User: The target is MutT, a bacterial 8-oxo-dGTP pyrophosphatase. Its site mixes acidic residues with arginines and aromatic rings. How can a helical minibinder satisfy both charges and still bury some surface?

Target: MDVIERNVVRAVVLDQHDCVLLFHTRDPHYPELGTWWELPGGGIEPGETYREAVVRELAEETGIRITAEQVGTPSWRRRATFRYRGHRRINNEVVVLVRLPTAGPEVVGDSRVEFEDEDYFDHRWYPVAEVLASTEQFYPRQLPGLLGPFLAGEEIDEPYEEWS

Starting binder: GYEKLMRKVRALRKVLDPRDLADLNYLVRRNNEARAAYQANPGDIEAQDFADIMHRKVMRAVVRLQRKEAAKRRARGEPPQ

Backbone model:
């Protein structure tokens, strides 16, 4: 059985209004998982530090350009597993803080600008207080409970998560 | 899938400013490289995973850029597409 193991960075990106950047997404191969709000991030490429990976991933996913110095140290570590095309994917994830000195780029939505249903997703600058109180589904699944401690500077070693 | 995504990319290329166009073209190039690597080795699950990742990155960029362009049209008083 082939297992795909990746080293992944995730970023809690806060703007000047204490809103965190989250993507609304789904897995089109496993629609029974529903939809969720997830932290931006992705795999660390060969030769990259985790800071370089965060800088690259934010530029690629959002167009937000930051310097490596804006990336915090990883105080939240986690391991998660997923189904992927009948195989098992394992992410070894570190979560870091990125504070922007400005308001996050607004999502000025025209509701008629739709993404294809195959990989429907959206993004939102989600007020931290709303995340903490939310009953929506998130990735990491424990984001509502762990975001507060994370922002307070606590070291988090999250139990293994079987996402799918 | 890829054809539908590329139709949206081509539409955006007609209207994007030079910086956004360069950013989109970079991601499309990376996606095409990932697709080529997967097509050369269709049984390679890691190549397939990377190709899926790059496809999603282009999709996310397309959604972001479509919204940015729609906002510009509203700011100019133009009707939505």
């Amino acid at each position: 059985m082939d297992v795909i193991e990746r080293n992944v960075v995730r970023a809690v990106v806060l703007d000047q209004h204490d809103c965190v950047l989250l993507f609304h997404t789904r897995d089109p191969h496993y629609p029974e998982l529903g939809t969720w709000w997830e932290l931006p991030g992705g795999g660390i490429e060969p030769g990259e530090t985790y800071r370089e990976a965060v800088v690259r991933e934010l530029a690629e996913e959002t167009g937000i350009r930051i310097t490596a110095e804006q990336v915090g140290t990883p105080s939240w570590r986690r391991r998660a597993t997923f189904r992927y095309r009948g195989h098992r994917r394992i992410n070894n994830e570190v979560v870091v803080l990125v504070r922007l000195p400005t308001a996050g780029p607004e999502v000025v939505g025209d509701s008629r600008v739709e993404f294809e249903d195959e990989d429907y997703f959206d993004h939102r600058w989600y007020p931290v207080a709303e995340v903490l109180a939310s009953t929506e589904q998130f990735y990491p699944r424990q984001l509502p409970g762990l975001l507060g401690p994370f922002l307070a500077g606590e070291e988090i070693d999250e139990p293994y998560e079987e996402w799918s | 899938g890829y054809e539908k995504l590329m139709r949206k990319v081509r539409a955006l290329r007609k209207v994007l400013d030079p910086r956004d166009l360069a950013d989109l073209n970079y991601l499309v190039r990376r996606n095409n490289e990932a697709r080529a690597a997967y097509q050369a080795n269709p049984g390679d699950i890691e190549a397939q995973d990377f190709a899926d990742i790059m496809h999603r990155k282009v999709m996310r960029a397309v959604v972001r850029l479509q919204r940015k362009e729609a906002a510009k049209r509203r700011a100019r008083g133009e009707p939505p597409q």

Expert: Buried charges need partners to repay the water they lose, while rings offer nonpolar packing. All structures and outcomes here are computed, and none has been checked by experiment. Each step is compared with the baseline, the best design so far.

User: Step 1 is R19Y/Q48G/R56K/K57L. Binder R19 sits near target R65, Q48 hydrogen-bonds to target Y84, R56 grazes target D119, and K57 pairs with target E57 and E60.

Expert: Computed binding goes down, and no reliable pose emerges. Leucine cannot replace K57's salt bridges, which may contribute.

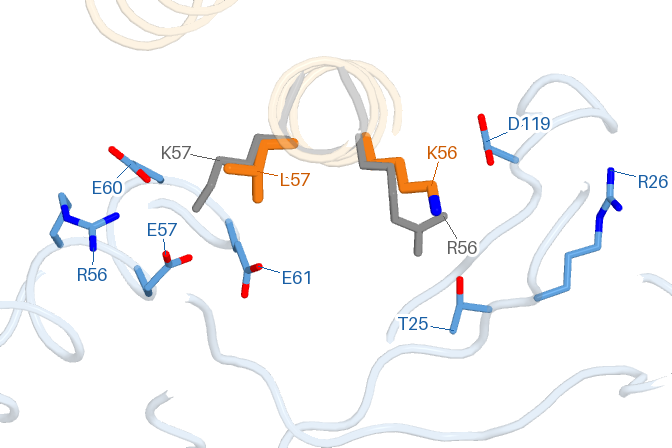
K57L and R56K overlaid on the earlier pose near target E57, E60 and D119, with old side chains gray, new ones orange and target residues blue. Dashes in these pictures mark polar contacts in a single prediction; the description keeps to bonds found in a majority of the models.

User: Step 2 is G1R/L5R/R64H. Binder G1 and L5 skim target E116, while R64 rests on target T62.

Expert: This is predicted to be deleterious. R1 reaches target E118 and H64 adds target G63, but binder M59 leaves target F115, possibly costing nonpolar packing.

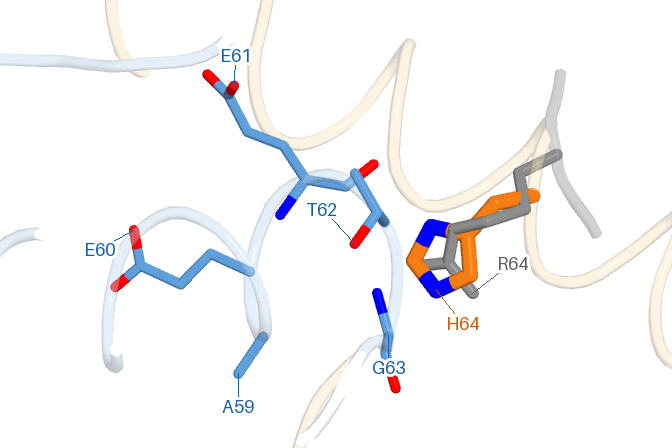
R64H beside target T62 and G63.

User: Step 3 is G1M/M54Y/V63A. Binder G1 hardly engages, M54 has no stable partner, and V63 lies against target F115.

Expert: Computed binding goes up, making this the baseline. The pose shifts, A63 meets target G109, and Y54 hydrogen-bonds to target E45 and E60. Tyrosine's hydroxyl plausibly helps, though its effect isn't isolated.

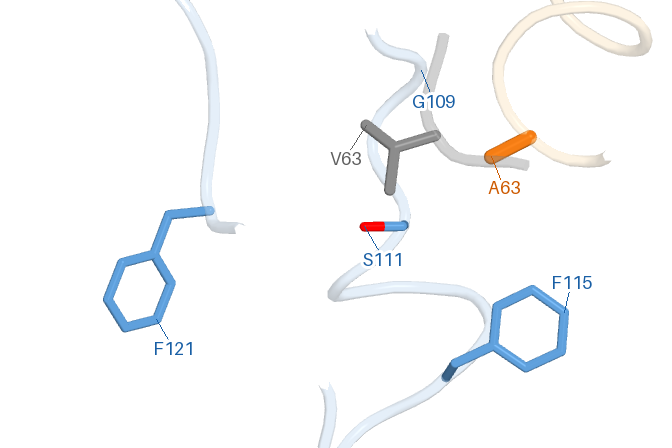
V63A near target G109 and F115.

User: Step 4 is R30Q/D49G/I53M/R60N. Binder R30, D49 and R60 pair with target E45, R89 and D119 respectively; I53 brushes target R6.

Expert: A much weaker binder is expected, with no dependable pose. Removing three salt bridges together is the likely cause.

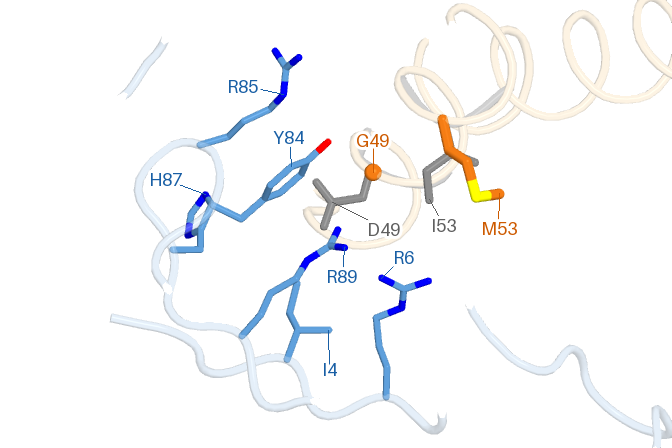
D49G and I53M near target R6, Y84 and R89.

User: Step 5 is Q39R/R56Q/A63V. Binder Q39 has no partner, R56 pairs with target D119, and A63 touches target G109.

Expert: The set is predicted to be neutral, so the baseline stays. Q56 packs against target F121 and V63 against F115, perhaps offsetting the lost salt bridge.

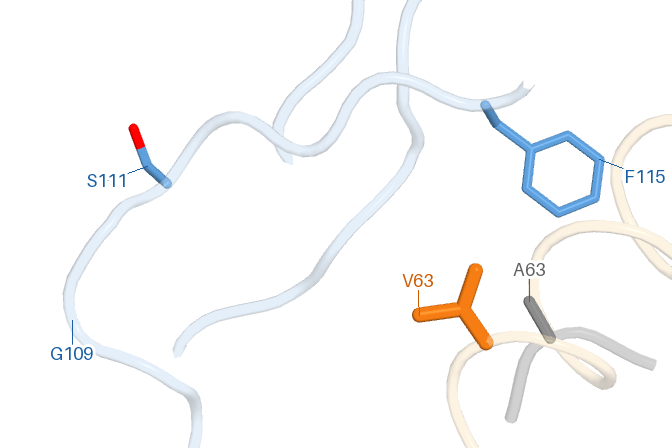
A63V near target G109 and F115.

User: Step 6 is R19Y/K57G/R60K. Binder R19 touches target R65, K57 bridges target E57 and E60, and R60 pairs with target D119.

Expert: Computed binding drops sharply, leaving no trustworthy pose. Glycine removes K57's charge and may loosen helix 3.

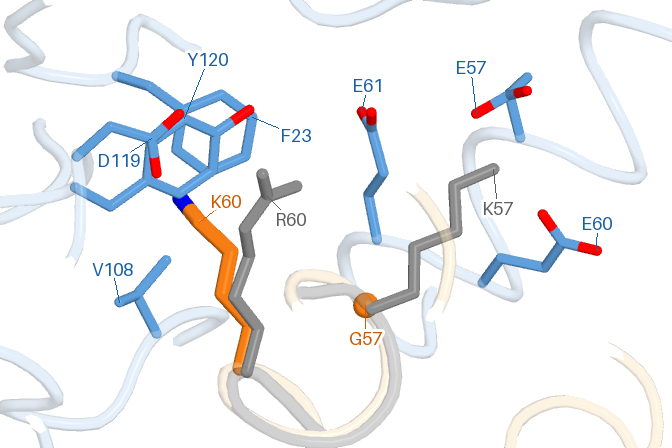
K57G and R60K overlaid on the earlier pose near target E57, E60 and D119.

User: Step 7 is I45Q/E46A/Y54F/M59N. Binder I45 and E46 touch target I4, Y54 bonds to target E45 and E60, and M59 covers target F115.

Expert: The variant is expected to be a weaker binder. F54 lacks the bonding hydroxyl, and contacts with target I4 and F115 fade. Either loss could matter.

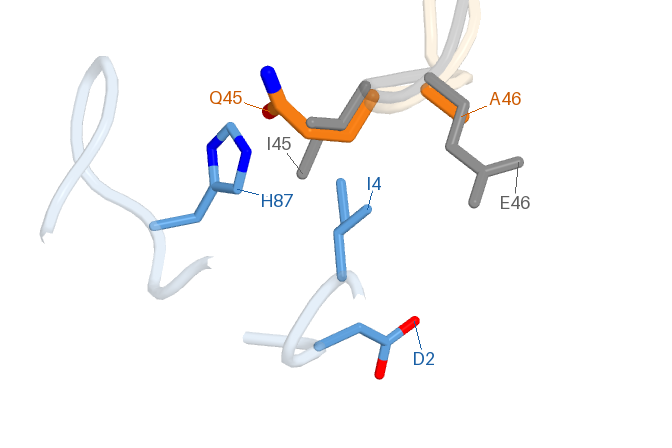
I45Q and E46A near target I4 and H87.

User: Step 8 is K4R/K8E/L27H/R60I. Binder K4 grazes target E114 and K8 pairs with it; L27 contacts target E60, and R60 target D119.

Expert: These are predicted to be strongly deleterious. H27 keeps its contact and I60 meets target E61 and F121, but two salt bridges vanish. Shedding positive charge beside acidic residues probably hurts.

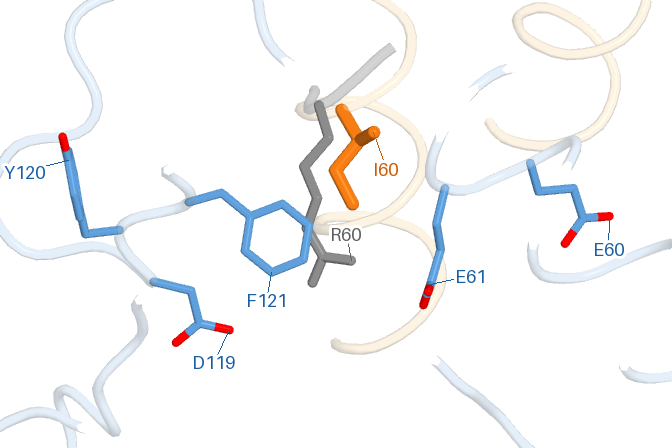
R60I near target E61, D119 and F121.

User: Step 9 is K8L/Y38A/Q39E/E69Q. Only binder K8 holds steady contacts, with target E114 and F115.

Expert: The combination is predicted to be beneficial and becomes the baseline. L8 keeps the F115 contact without a salt bridge, suggesting that nonpolar packing suffices there. The other three still lack partners, but could act indirectly.

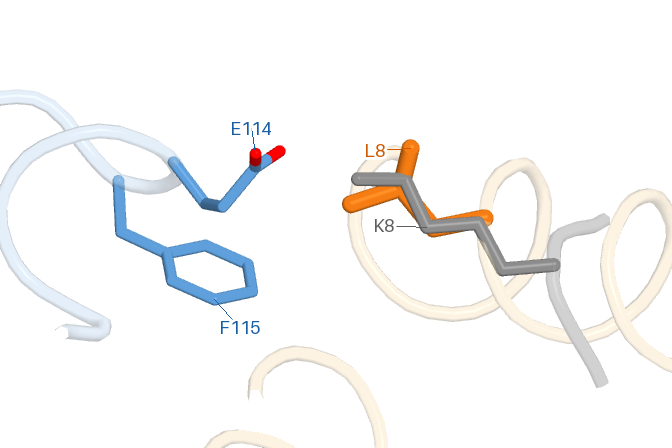
K8L beside target E114 and F115.

User: Step 10 is D49N/F50Y/Y54H/R64Q. Binder D49 pairs with target R85 and R89, F50 skims target E45, Y54 bonds to target E60, and R64 to target V107's backbone.

Expert: Computed binding falls steeply. N49 retains hydrogen bonds but no salt bridges, H54 disengages, and Q64 makes only glancing contacts. Several polar anchors seem to weaken together.

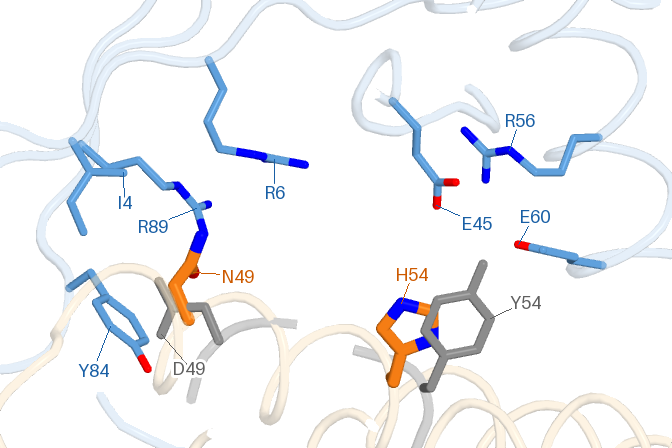
D49N and Y54H near target E60, Y84 and R89.

User: Step 11 is F50A/Y54V/R56H/K57L. Binder F50 brushes target E45, Y54 and K57 hold target E60, and R56 pairs with target D119.

Expert: Expect a far weaker binder, without a credible pose. Valine and leucine presumably leave the target's glutamates short of polar partners.

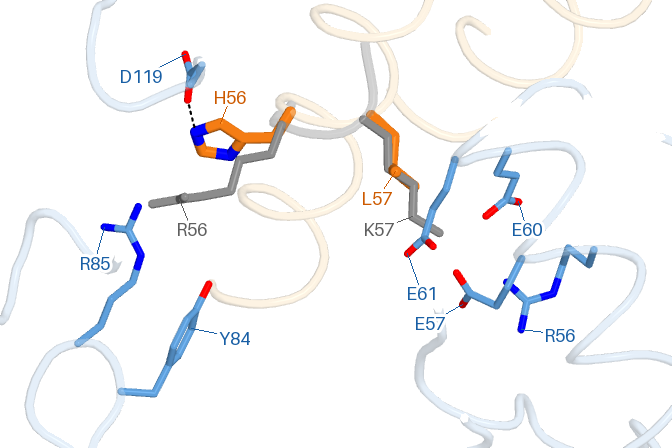
K57L and R56H near target E57, E60 and D119.

User: Step 12 is D23P/Y54A/R60D. Binder D23 pairs with target R65, Y54 bonds to target E60, and R60 leans on target F121.

Expert: Computed binding goes far down, and the pose is uncertain. Proline may distort helix 2, alanine cannot reach like tyrosine, and aspartate would face acidic neighbors.

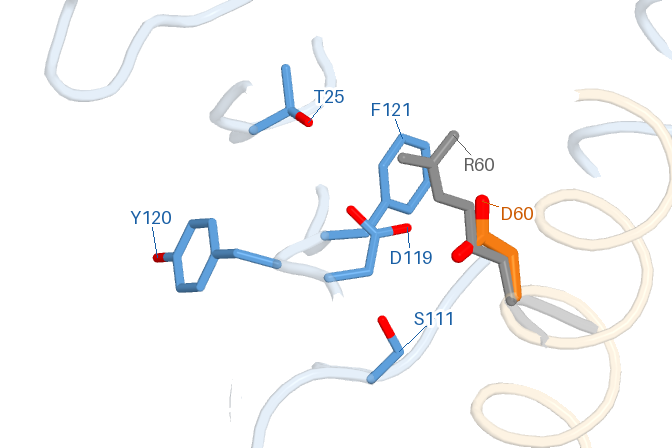
R60D overlaid on the earlier pose near target D119 and F121.

User: Step 13 is D23S/R60K/A63V. Binder D23 pairs with target R65, R60 touches target F121, and A63 target G109 and S111.

Expert: The prediction is deleterious. K60 gains a salt bridge to target E61 and V63 reaches target F115, yet S23 only hydrogen-bonds to R65. That lost charge pair might outweigh the gains.

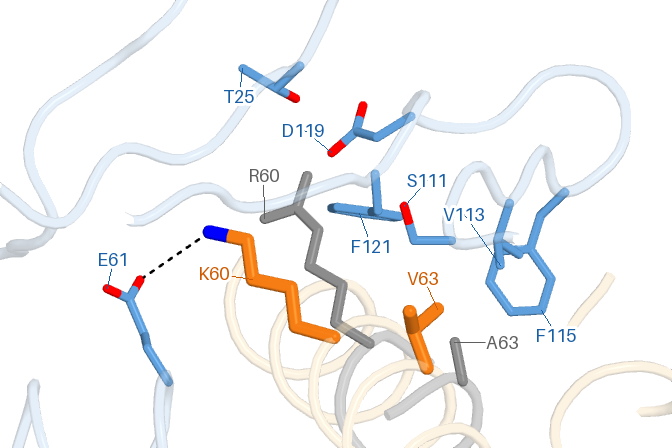
R60K and A63V near target E61, F115 and F121.

User: Step 14 is L27A/R30F/K57Y. All three original residues contact target E60, with R30 also bridging to target E45 and K57 to target E57.

Expert: A much weaker binder is predicted, with no convincing pose. Uncharged rings probably cannot stand in for cations at this acidic patch.

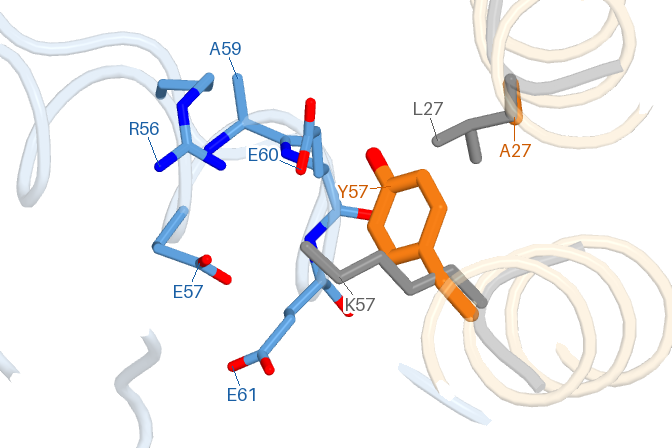
K57Y and L27A overlaid on the earlier pose near target E57 and E60.

User: Step 15 is Q48R/I53D/L65M/P80G. Binder I53 grazes target Y84 and R89; the others have no lasting contacts.

Expert: Computed binding rises, and this becomes the baseline. D53 forms salt bridges with target R6 and R89, while R48 hydrogen-bonds to target H87 and the R85 backbone. Better polar matching is the likely reason, since M65 and G80 remain unengaged.

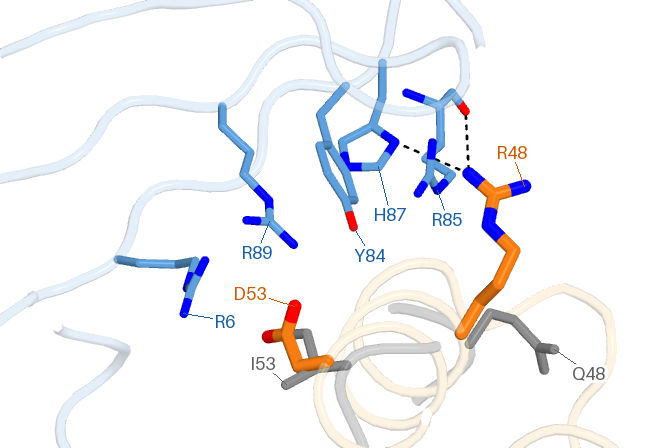
I53D and Q48R near target R6, R85, H87 and R89.

User: Step 16 is Y26K/R48Q/D53I/Y54M. Binder Y26 and Y54 bond to target E60, R48 to target H87, and D53 to target R6 and R89.

Expert: This is predicted to be highly deleterious. Q48 finds a backbone hydrogen bond with target Y84, but K26 and M54 lose contact and I53 only brushes R6. Both the acidic and basic patches apparently suffer.

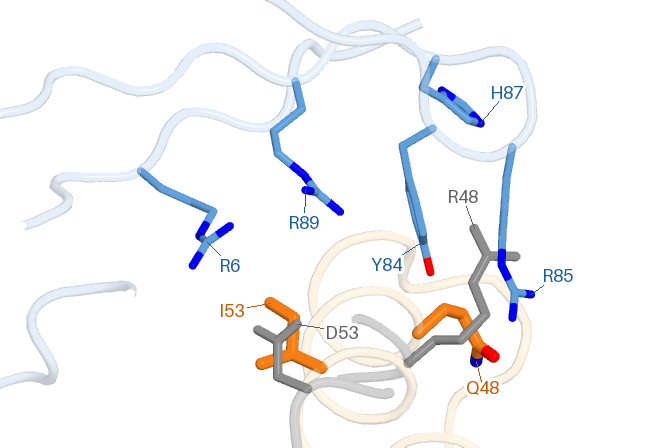
R48Q and D53I near target R6, Y84, H87 and R89.

User: Which design comes out best?

Expert: The one from step 15, which also carries the substitutions from steps 3 and 9. It is expected to be a much stronger binder than the start, with a confidently modelled interface.

Final binder: MYEKLMRLVRALRKVLDPRDLADLNYLVRRNNEARAAAEANPGDIEARDFADDYHRKVMRAVARMQRKQAAKRRARGEPGQ

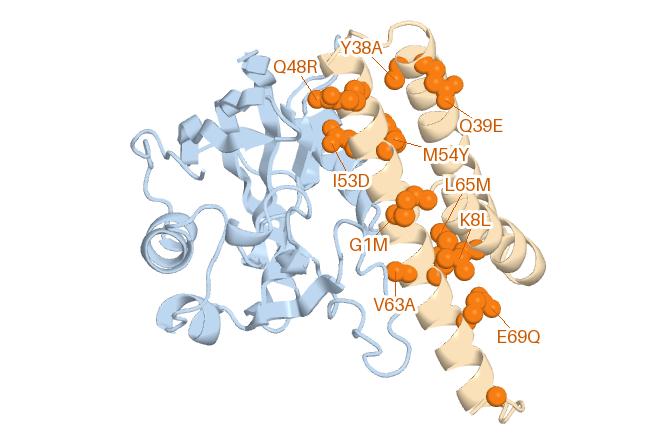
The final complex, with the target pale blue, the binder pale orange and side chains that differ from the start as orange spheres.

User: What does this target want from a binder?

Expert: The predictions favor matching each patch separately. Around target E45, E57, E60 and E61, they favor cations at binder positions 30, 57 and 60, and tyrosines at 26 and 54 that both pack and hydrogen-bond. Target R6, R65, R85 and R89 suit aspartates at binder 23, 49, 52 and 53, with binder R48 bonding to target H87. Nonpolar binder L8 and M59 cover target F115, and I45 covers target I4.

Avoid removing the charges at binder 30, 49 or 57, or replacing binder Y54 or R60, since every such variant lowers computed binding. Because substitutions always come in groups, these individual roles remain inferences.